The target was a DUF3892 domain-containing protein.

Target sequence: MMSYQITHIRLSSPATSSEHITHVRLSTGQEQTVADVVKSIDSKCEYFYTTYFESRVTVESVHPVGRPAYIRTKGNSLTRDNLLSLPRF

Starting nanobody, numbered sequentially rather than by an antibody scheme: QVQLVESGGGLVQAGGSLRLSCAASGSTFDIHAMGWYRQAPGKERELVAAILVSNGDTYYADSVKGRFTISRDNAKNTVYLQMNSLKPEDTAVYYCAALDLITLEIYWGQGTQVTVSS

Backbone model:
Amino acid sequence: MMSYQITHIRLSSPATSSEHITHVRLSTGQEQTVADVVKSIDSKCEYFYTTYFESRVTVESVHPVGRPAYIRTKGNSLTRDNLLSLPRF
Amino acid sequence: QVQLVESGGGLVQAGGSLRLSCAASGSTFDIHAMGWYRQAPGKERELVAAILVSNGDTYYADSVKGRFTISRDNAKNTVYLQMNSLKPEDTAVYYCAALDLITLEIYWGQGTQVTVSS
């Protein structure tokens, strides 16, 4: 199983929602579109990130009806998405 | 490589205050979070407070909420821990910590002793 660390995010301006993440940068320096990330997650690749000294926070794909797929912190339905705390590029 | 230098520890009476400082130097470009751990004799090291470099969001352990405040100097890689209403159970060696965003390595300071007398 391939496991990827997201270190930076790019959002469509002036967005503040995880739905508006357009690109990610991985710890390897590789940049991927959110569509590539969704496809990889759907193919059972693991994506994660880190915040407060936590070793791993899992990212999931979301497939809303009638809207483009996006990524978010796995299980985030009731809290602000910590994925947005990553630095921008 | 990141070096962390703590200062501000010492002996204080219960109810008193101390302010800890931690300056980060070296290859600090990728530091994502900075914070303070503490370790009392015979106990495990515990996270006390943390701050995210990207947006300034903070975390506090329940045992220190309302008494301790973490802050960061925007112009430097320096964090502070303001410790108010100190209790004897706050006695510990306090360690500054920094998390490298890319490698996920945690860098540690040498620690500074805080002793709260009753």

All structures and effects on binding described here were computed predictions, not measurements.

The first variant combined N55Y and D57N in the binder's CDR2, where Asn55 had only grazed target Ser85 and Asp57 had only grazed target Tyr52. Its predicted association with the target was favored over that of the starting design, and it became the incumbent, the design to beat. Tyr55 lay against target Ser85 and Arg88, while Asn57 formed a hydrogen bond to Ser85. Binder His32 gained packing against target Thr50, and binder Ser54 lost its hydrogen bond to the Ser85 backbone. A broad ring and a neutral amide probably suited this polar patch, although their contributions could not be separated.

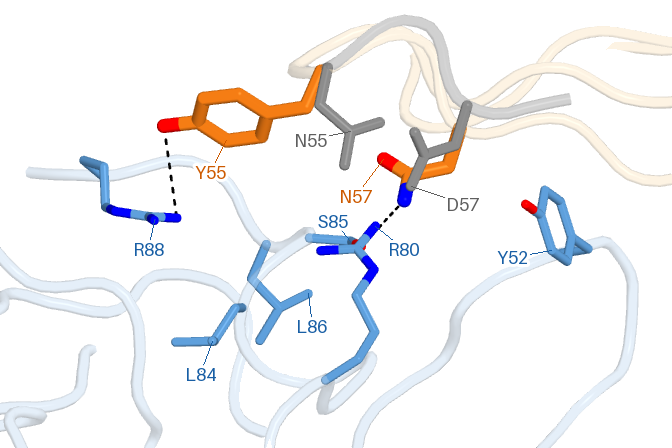
N55Y and D57N near target Tyr52, Ser85 and Arg88, with old side chains in gray, new ones in orange and target residues in blue. The close-ups each come from a single predicted structure, whose polar contacts are dashed; a bond that most other predictions lack is treated as absent in the text.

L99K and I106V altered CDR3, where Leu99 rested on target Thr50 and Phe53, and Ile106 also met Phe53. The model indicated that the pair greatly weakened the interface, and it could not place the binder with confidence. Shortening Ile106, introducing a charge beside the ring, or both might have disturbed the nonpolar enclosure of Phe53.

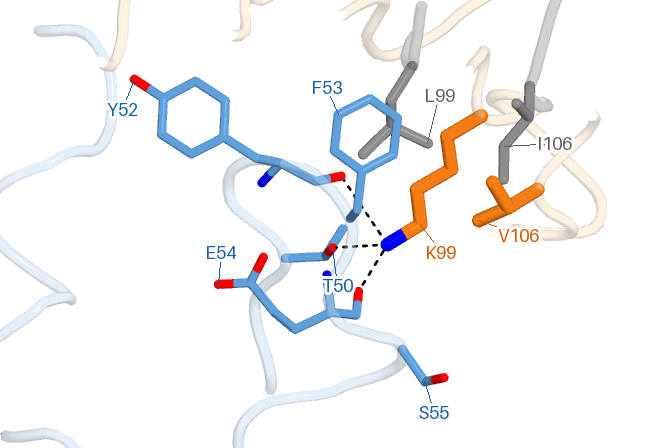
L99K and I106V near target Thr50, Phe53 and Ser55.

H32T in CDR1 was paired with A50V in CDR2. Binder His32 contacted target Thr50 and Thr51 and hydrogen-bonded to the Thr50 backbone, while binder Ala50 sat against target Tyr52 and Phe53. By prediction, this variant seemed to bind far less strongly than the incumbent, and no reliable complex emerged. Threonine might have been too short to replace histidine, or valine too bulky beside the two rings.

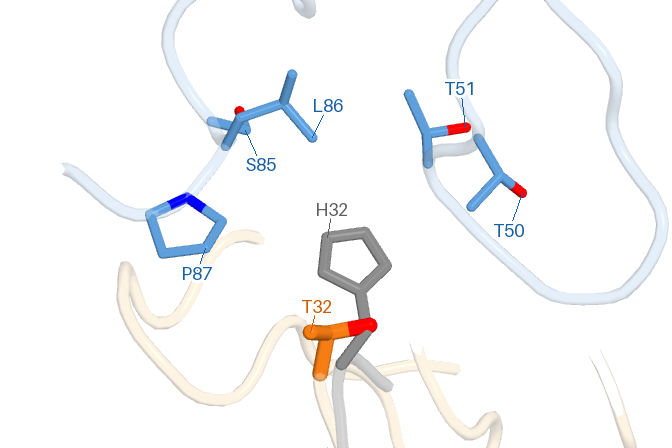
H32T near target Thr50 and Thr51, with the variant superimposed on the earlier design's pose.

A97R and L104Q changed CDR3 residues that touched target Phe53 (Ala97) and target Gln5 and Thr50 (Leu104). The variant was expected to bind much less tightly than the incumbent, and its position on the target was uncertain. A long, charged arginine plausibly did not fit where a methyl group had met Phe53, and glutamine also made position 104 more polar.

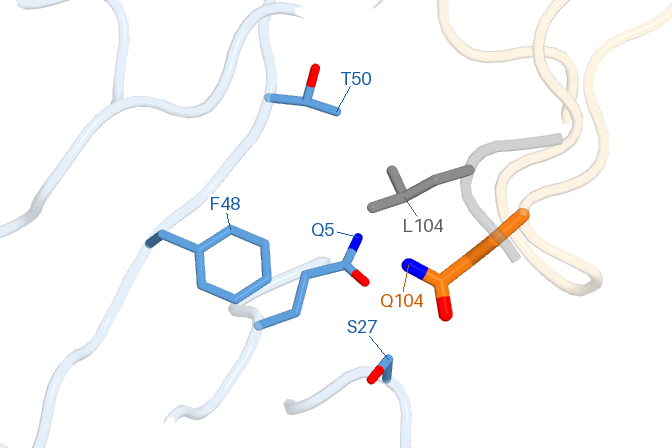
L104Q near target Gln5 and Thr50, with the variant superimposed on the earlier design's pose.

L101S and L104F replaced a pair of CDR3 leucines. Leu101 covered target Thr7 and Pro87 and made a backbone hydrogen bond to target Gln5, while Leu104 leaned on Gln5 and Thr50. Predicted recognition of the target was far poorer than in the incumbent, with no dependable binding mode. Serine offered little nonpolar surface, and phenylalanine, though hydrophobic, might have had the wrong shape.

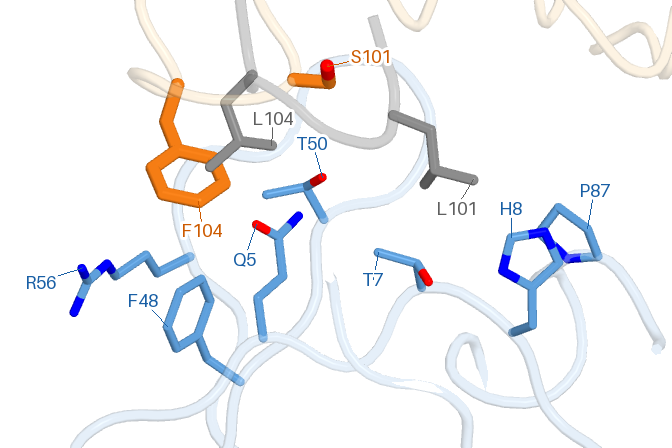
L101S and L104F near target Gln5, Thr7, Thr50 and Pro87.

A50L enlarged the alanine beside target Tyr52 and Phe53, and L101V shortened the leucine over target Thr7 and Pro87. The computed association was strongly disfavored relative to the incumbent, and the complex was poorly defined. Both substitutions remained hydrophobic, which suggested that size or branching mattered at one or both sites.

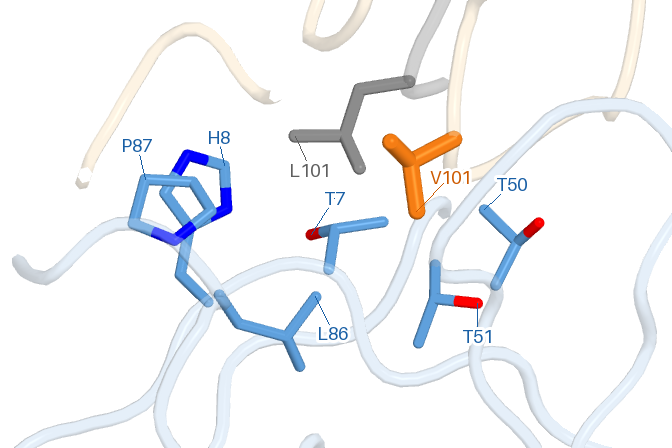
L101V near target Thr7 and Pro87, with the variant superimposed on the earlier design's pose.

A50D and L101F revisited those positions, putting a carboxylate in place of the methyl group at target Tyr52 and Phe53, and a ring in place of the leucine at target Thr7 and Pro87. According to the model, the interface was severely weakened, leaving no trustworthy arrangement. Burying an acid against aromatic rings is generally costly, but the bulk of Phe101 could also have contributed.

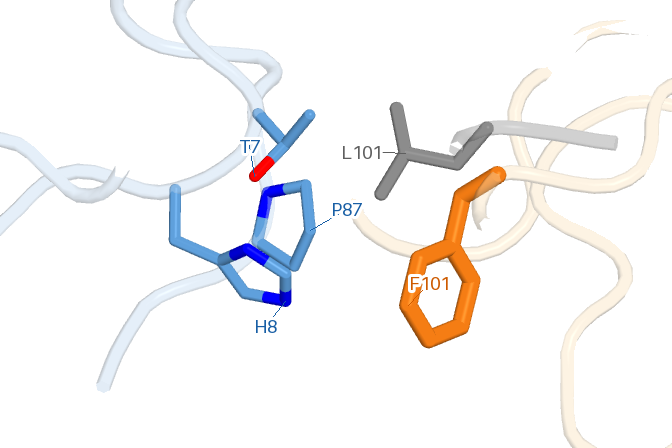
L101F near target Thr7, His8 and Pro87, with the variant superimposed on the earlier design's pose.

I102V and L104R addressed the CDR3 contacts with target Thr7, made by Ile102, and with target Gln5 and Thr50, made by Leu104. In the prediction, this variant appeared to bind much less strongly than the incumbent and found no clear seat. Arginine was the more drastic chemical change, although trimming position 102 might also have loosened the fit against the target's strand.

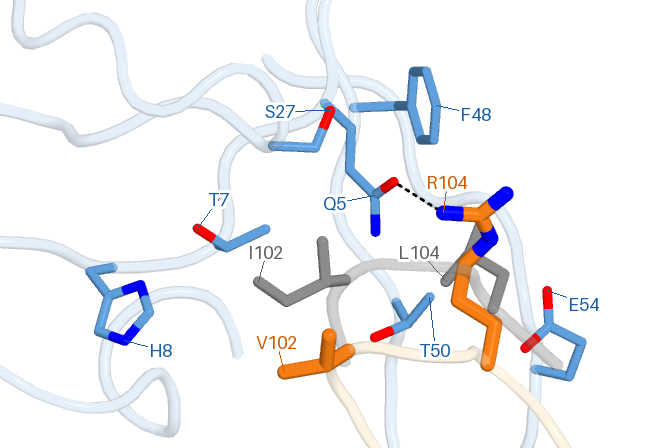
I102V and L104R near target Gln5, Thr7 and Thr50.

A33V enlarged a CDR1 residue touching target Phe53, while L104G removed the side chain resting on target Gln5 and Thr50. The variant was predicted to bind far less tightly than the incumbent, and its docking was unresolved. Valine might have crowded Phe53, whereas glycine would have sacrificed packing and made CDR3 more flexible.

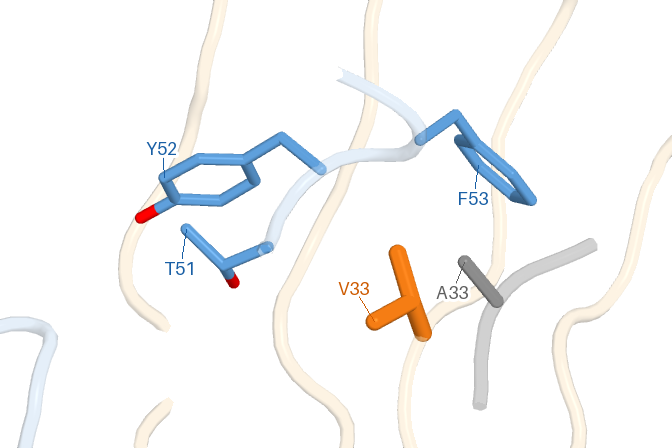
A33V near target Thr51, Tyr52 and Phe53.

L52Q and L101T exchanged leucines for polar residues. Binder Leu52, in CDR2, lay against target Tyr52, and Leu101 against target Thr7 and Pro87. Modelled recognition was much poorer than in the incumbent, without a credible complex. Polar groups carry a desolvation cost when buried, and these might have found no partners to repay it.

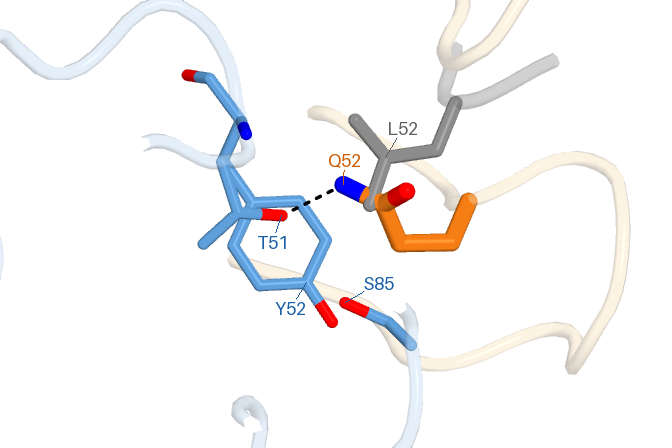
L52Q near target Thr51, Tyr52 and Ser85.

A50I and I106D both involved neighbors of target Phe53, with Ala50 also touching target Tyr52. For the binder carrying them, predicted association was heavily disfavored relative to the incumbent, and no orientation was convincing. Crowding on one side of Phe53 and a charge replacing hydrocarbon on another were both plausible causes.

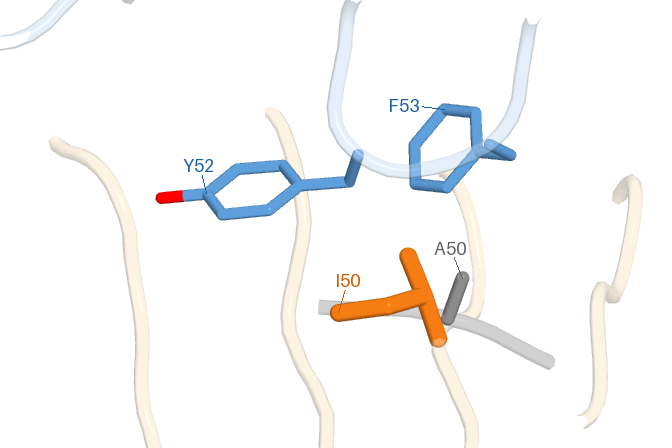
A50I near target Tyr52 and Phe53.

L52Y and T58I changed CDR2 residues that held target Tyr52, Leu52 by packing and Thr58 through a backbone hydrogen bond. The model reported a greatly weakened interface and did not settle on a placement. Isoleucine could in principle have kept the backbone bond, so the larger ring at binder position 52 was a reasonable suspect, though it was not tested alone.

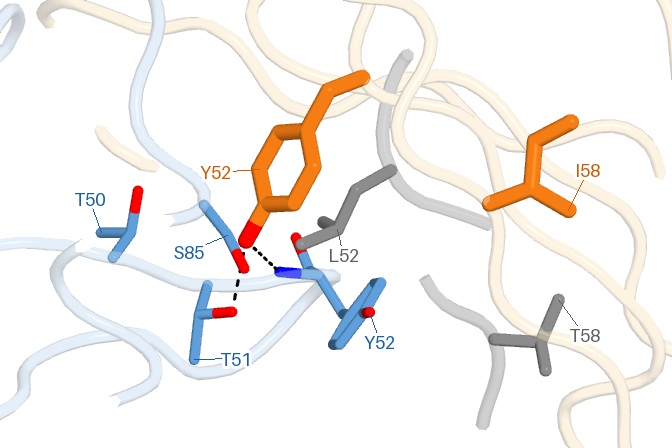
L52Y and T58I near target Thr51, Tyr52 and Ser85.

G35M and A50I added bulk at Gly35 of CDR1, which only brushed target Phe53, and at Ala50, which met both that ring and target Tyr52. The variant seemed, computationally, to bind far less strongly than the incumbent, and its geometry was indeterminate. These small residues probably supplied the space into which the target's rings fitted.

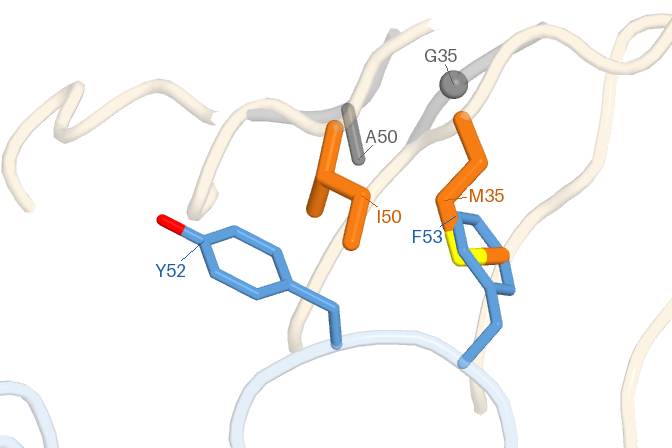
G35M and A50I near target Tyr52 and Phe53, with the variant superimposed on the earlier design's pose.

N57G removed the CDR2 amide that hydrogen-bonded to target Ser85, and Y59F removed the hydroxyl from a ring resting on target Tyr52. This variant was expected to bind much less tightly than the incumbent. Phe59 still packed against Tyr52, but Gly57 merely skimmed it and made no bond to Ser85. Binder Leu52 gained contact with Ser85, while binder His32 lost target Thr51. The missing hydrogen bond, perhaps with added loop flexibility, was the likelier explanation.

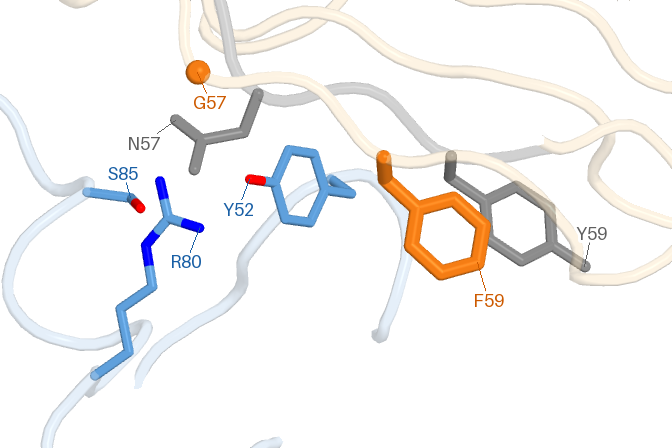
N57G and Y59F near target Tyr52, Arg80 and Ser85.

S54E was combined with L99K. Binder Ser54, in CDR2, touched target Pro87, and Leu99 lay on target Thr50 and Phe53. Predicted recognition was improved over the incumbent, and both substitutions were carried forward. Glu54 retained the Pro87 contact, while Lys99 packed against Phe53 and target Ser55 and hydrogen-bonded to the latter. Binder His32 no longer met target Thr51, nor binder Ala33 target Phe53.

Lysine apparently served a double purpose, its hydrocarbon stem covering the ring and its amine reaching a polar partner. Its acceptance here cast suspicion on I106V in the earlier pairing, although Glu54 might have been needed to support it.

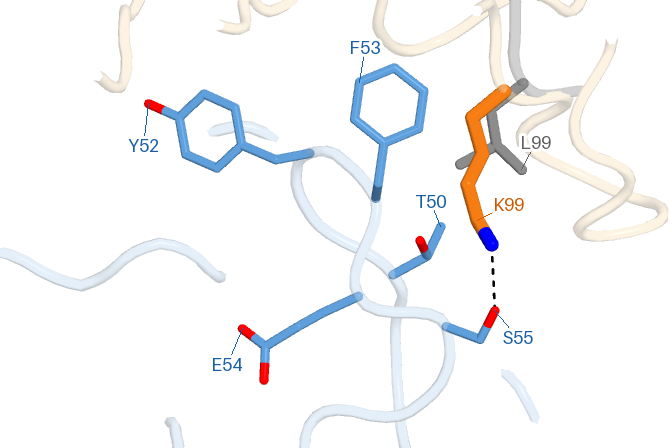
L99K near target Thr50, Phe53 and Ser55.

On this new background, A50L and L101F enlarged the alanine against target Tyr52 and Phe53 and the leucine against target Thr7 and Pro87. The computed association was strongly disfavored relative to the incumbent, with no well-defined complex. As in the earlier variants at these positions, a close fit at one or both sites seemed to matter more than extra hydrophobic surface.

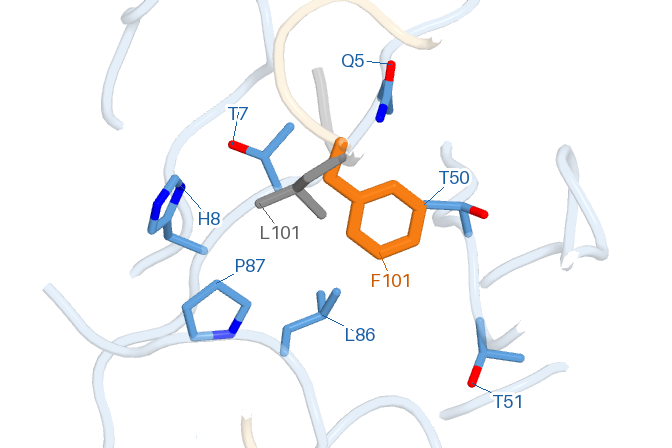
L101F near target Gln5, Thr7 and Pro87, with the variant superimposed on the earlier design's pose.

Y55F and Y59K replaced CDR2 tyrosines, Tyr55 lying on target Ser85 and Arg88, and Tyr59 on target Tyr52. The model indicated a strengthened interface, and this variant became the incumbent. Phe55 and Lys59 kept their predecessors' partners, and binder His32 gained contact with target Leu86. Neither hydroxyl appeared necessary, which supported N57G as the main liability in its pairing with Y59F. The largely unchanged contacts did not clearly explain the gain.

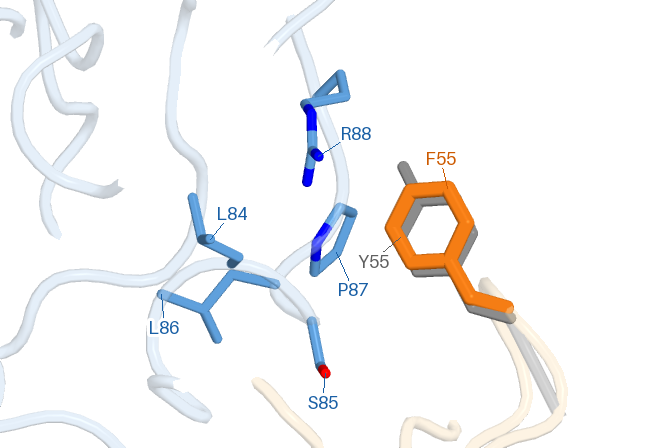
Y55F near target Ser85, Pro87 and Arg88.

F55G removed the ring lying on target Ser85 and Arg88, and A98G trimmed a CDR3 residue at the fringe of target Phe53. By prediction, the variant seemed to bind far less strongly than the incumbent. Gly55 held no persistent target contact, while Gly98 remained marginal. Binder Lys99 exchanged its hydrogen bond to target Ser55 for bonds to target Thr50 and the backbone of target Glu54, and binder His32 lost its packing on target Thr50 and Leu86. Loss of the ring was the probable main cause, although either glycine could have loosened its loop.

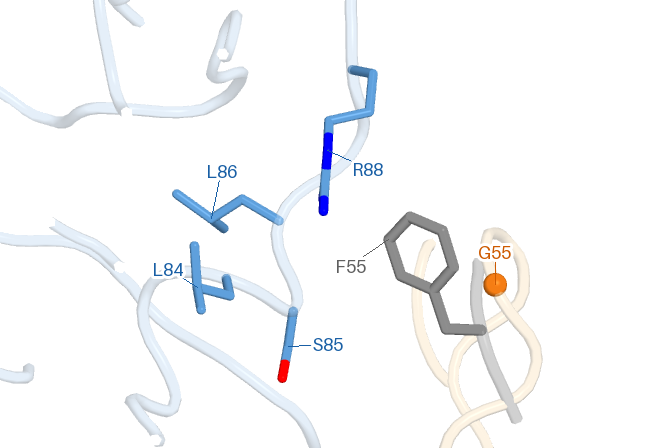
F55G near target Leu84, Ser85 and Arg88.

The best design overall was therefore the one completed by Y55F and Y59K. It differed from the start by S54E, N55F, D57N, Y59K and L99K, and its predicted interface was confidently placed and far more favorable.

Final sequence: QVQLVESGGGLVQAGGSLRLSCAASGSTFDIHAMGWYRQAPGKERELVAAILVEFGNTKYADSVKGRFTISRDNAKNTVYLQMNSLKPEDTAVYYCAAKDLITLEIYWGQGTQVTVSS

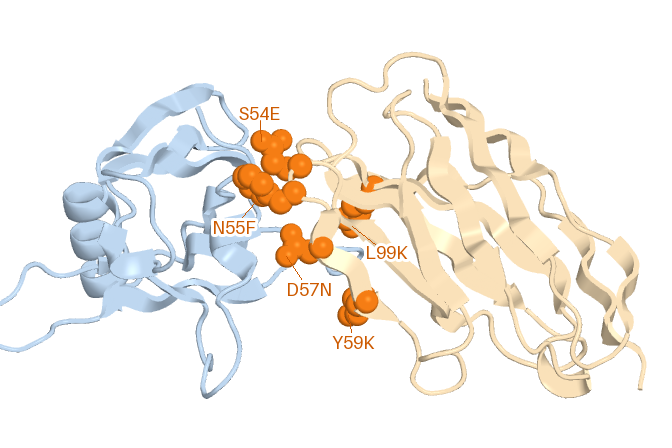
The final complex, with the target in pale blue, the binder in pale orange and side chains that differ from the start as orange spheres.

Overall, the predictions favored a close-fitting, mostly nonpolar cradle for the target's loop residues Tyr52 and Phe53. Binder Ala33, Ala50 and Ala97 provided small side chains there, surrounded by Leu52, Ile106 and the framework residues Tyr37 and Leu47, with a backbone hydrogen bond from Thr58. Binder His32 packed against target Thr50 and Leu86. Aliphatic Leu101, Ile102 and Leu104 in CDR3 covered target Gln5, Thr7, Thr50 and Pro87.

The predicted gains came around this core, with an aromatic ring at binder position 55 against target Ser85 and Arg88, an amide at 57 bonding to Ser85, and a lysine at 99 spanning target Phe53 and Ser55. Glu54 and Lys59 of the binder accompanied gains without showing a distinct role of their own. The predictions argued against enlarging binder positions 33, 35, 50 and 97, changing the shape or polarity of the aliphatic residues at 52, 101, 102, 104 and 106, and placing glycine at 55 or 57. Because every substitution was tested in a pair, these preferences remained inferences, best supported at positions 50, 101 and 104, where varied replacements all accompanied large predicted losses.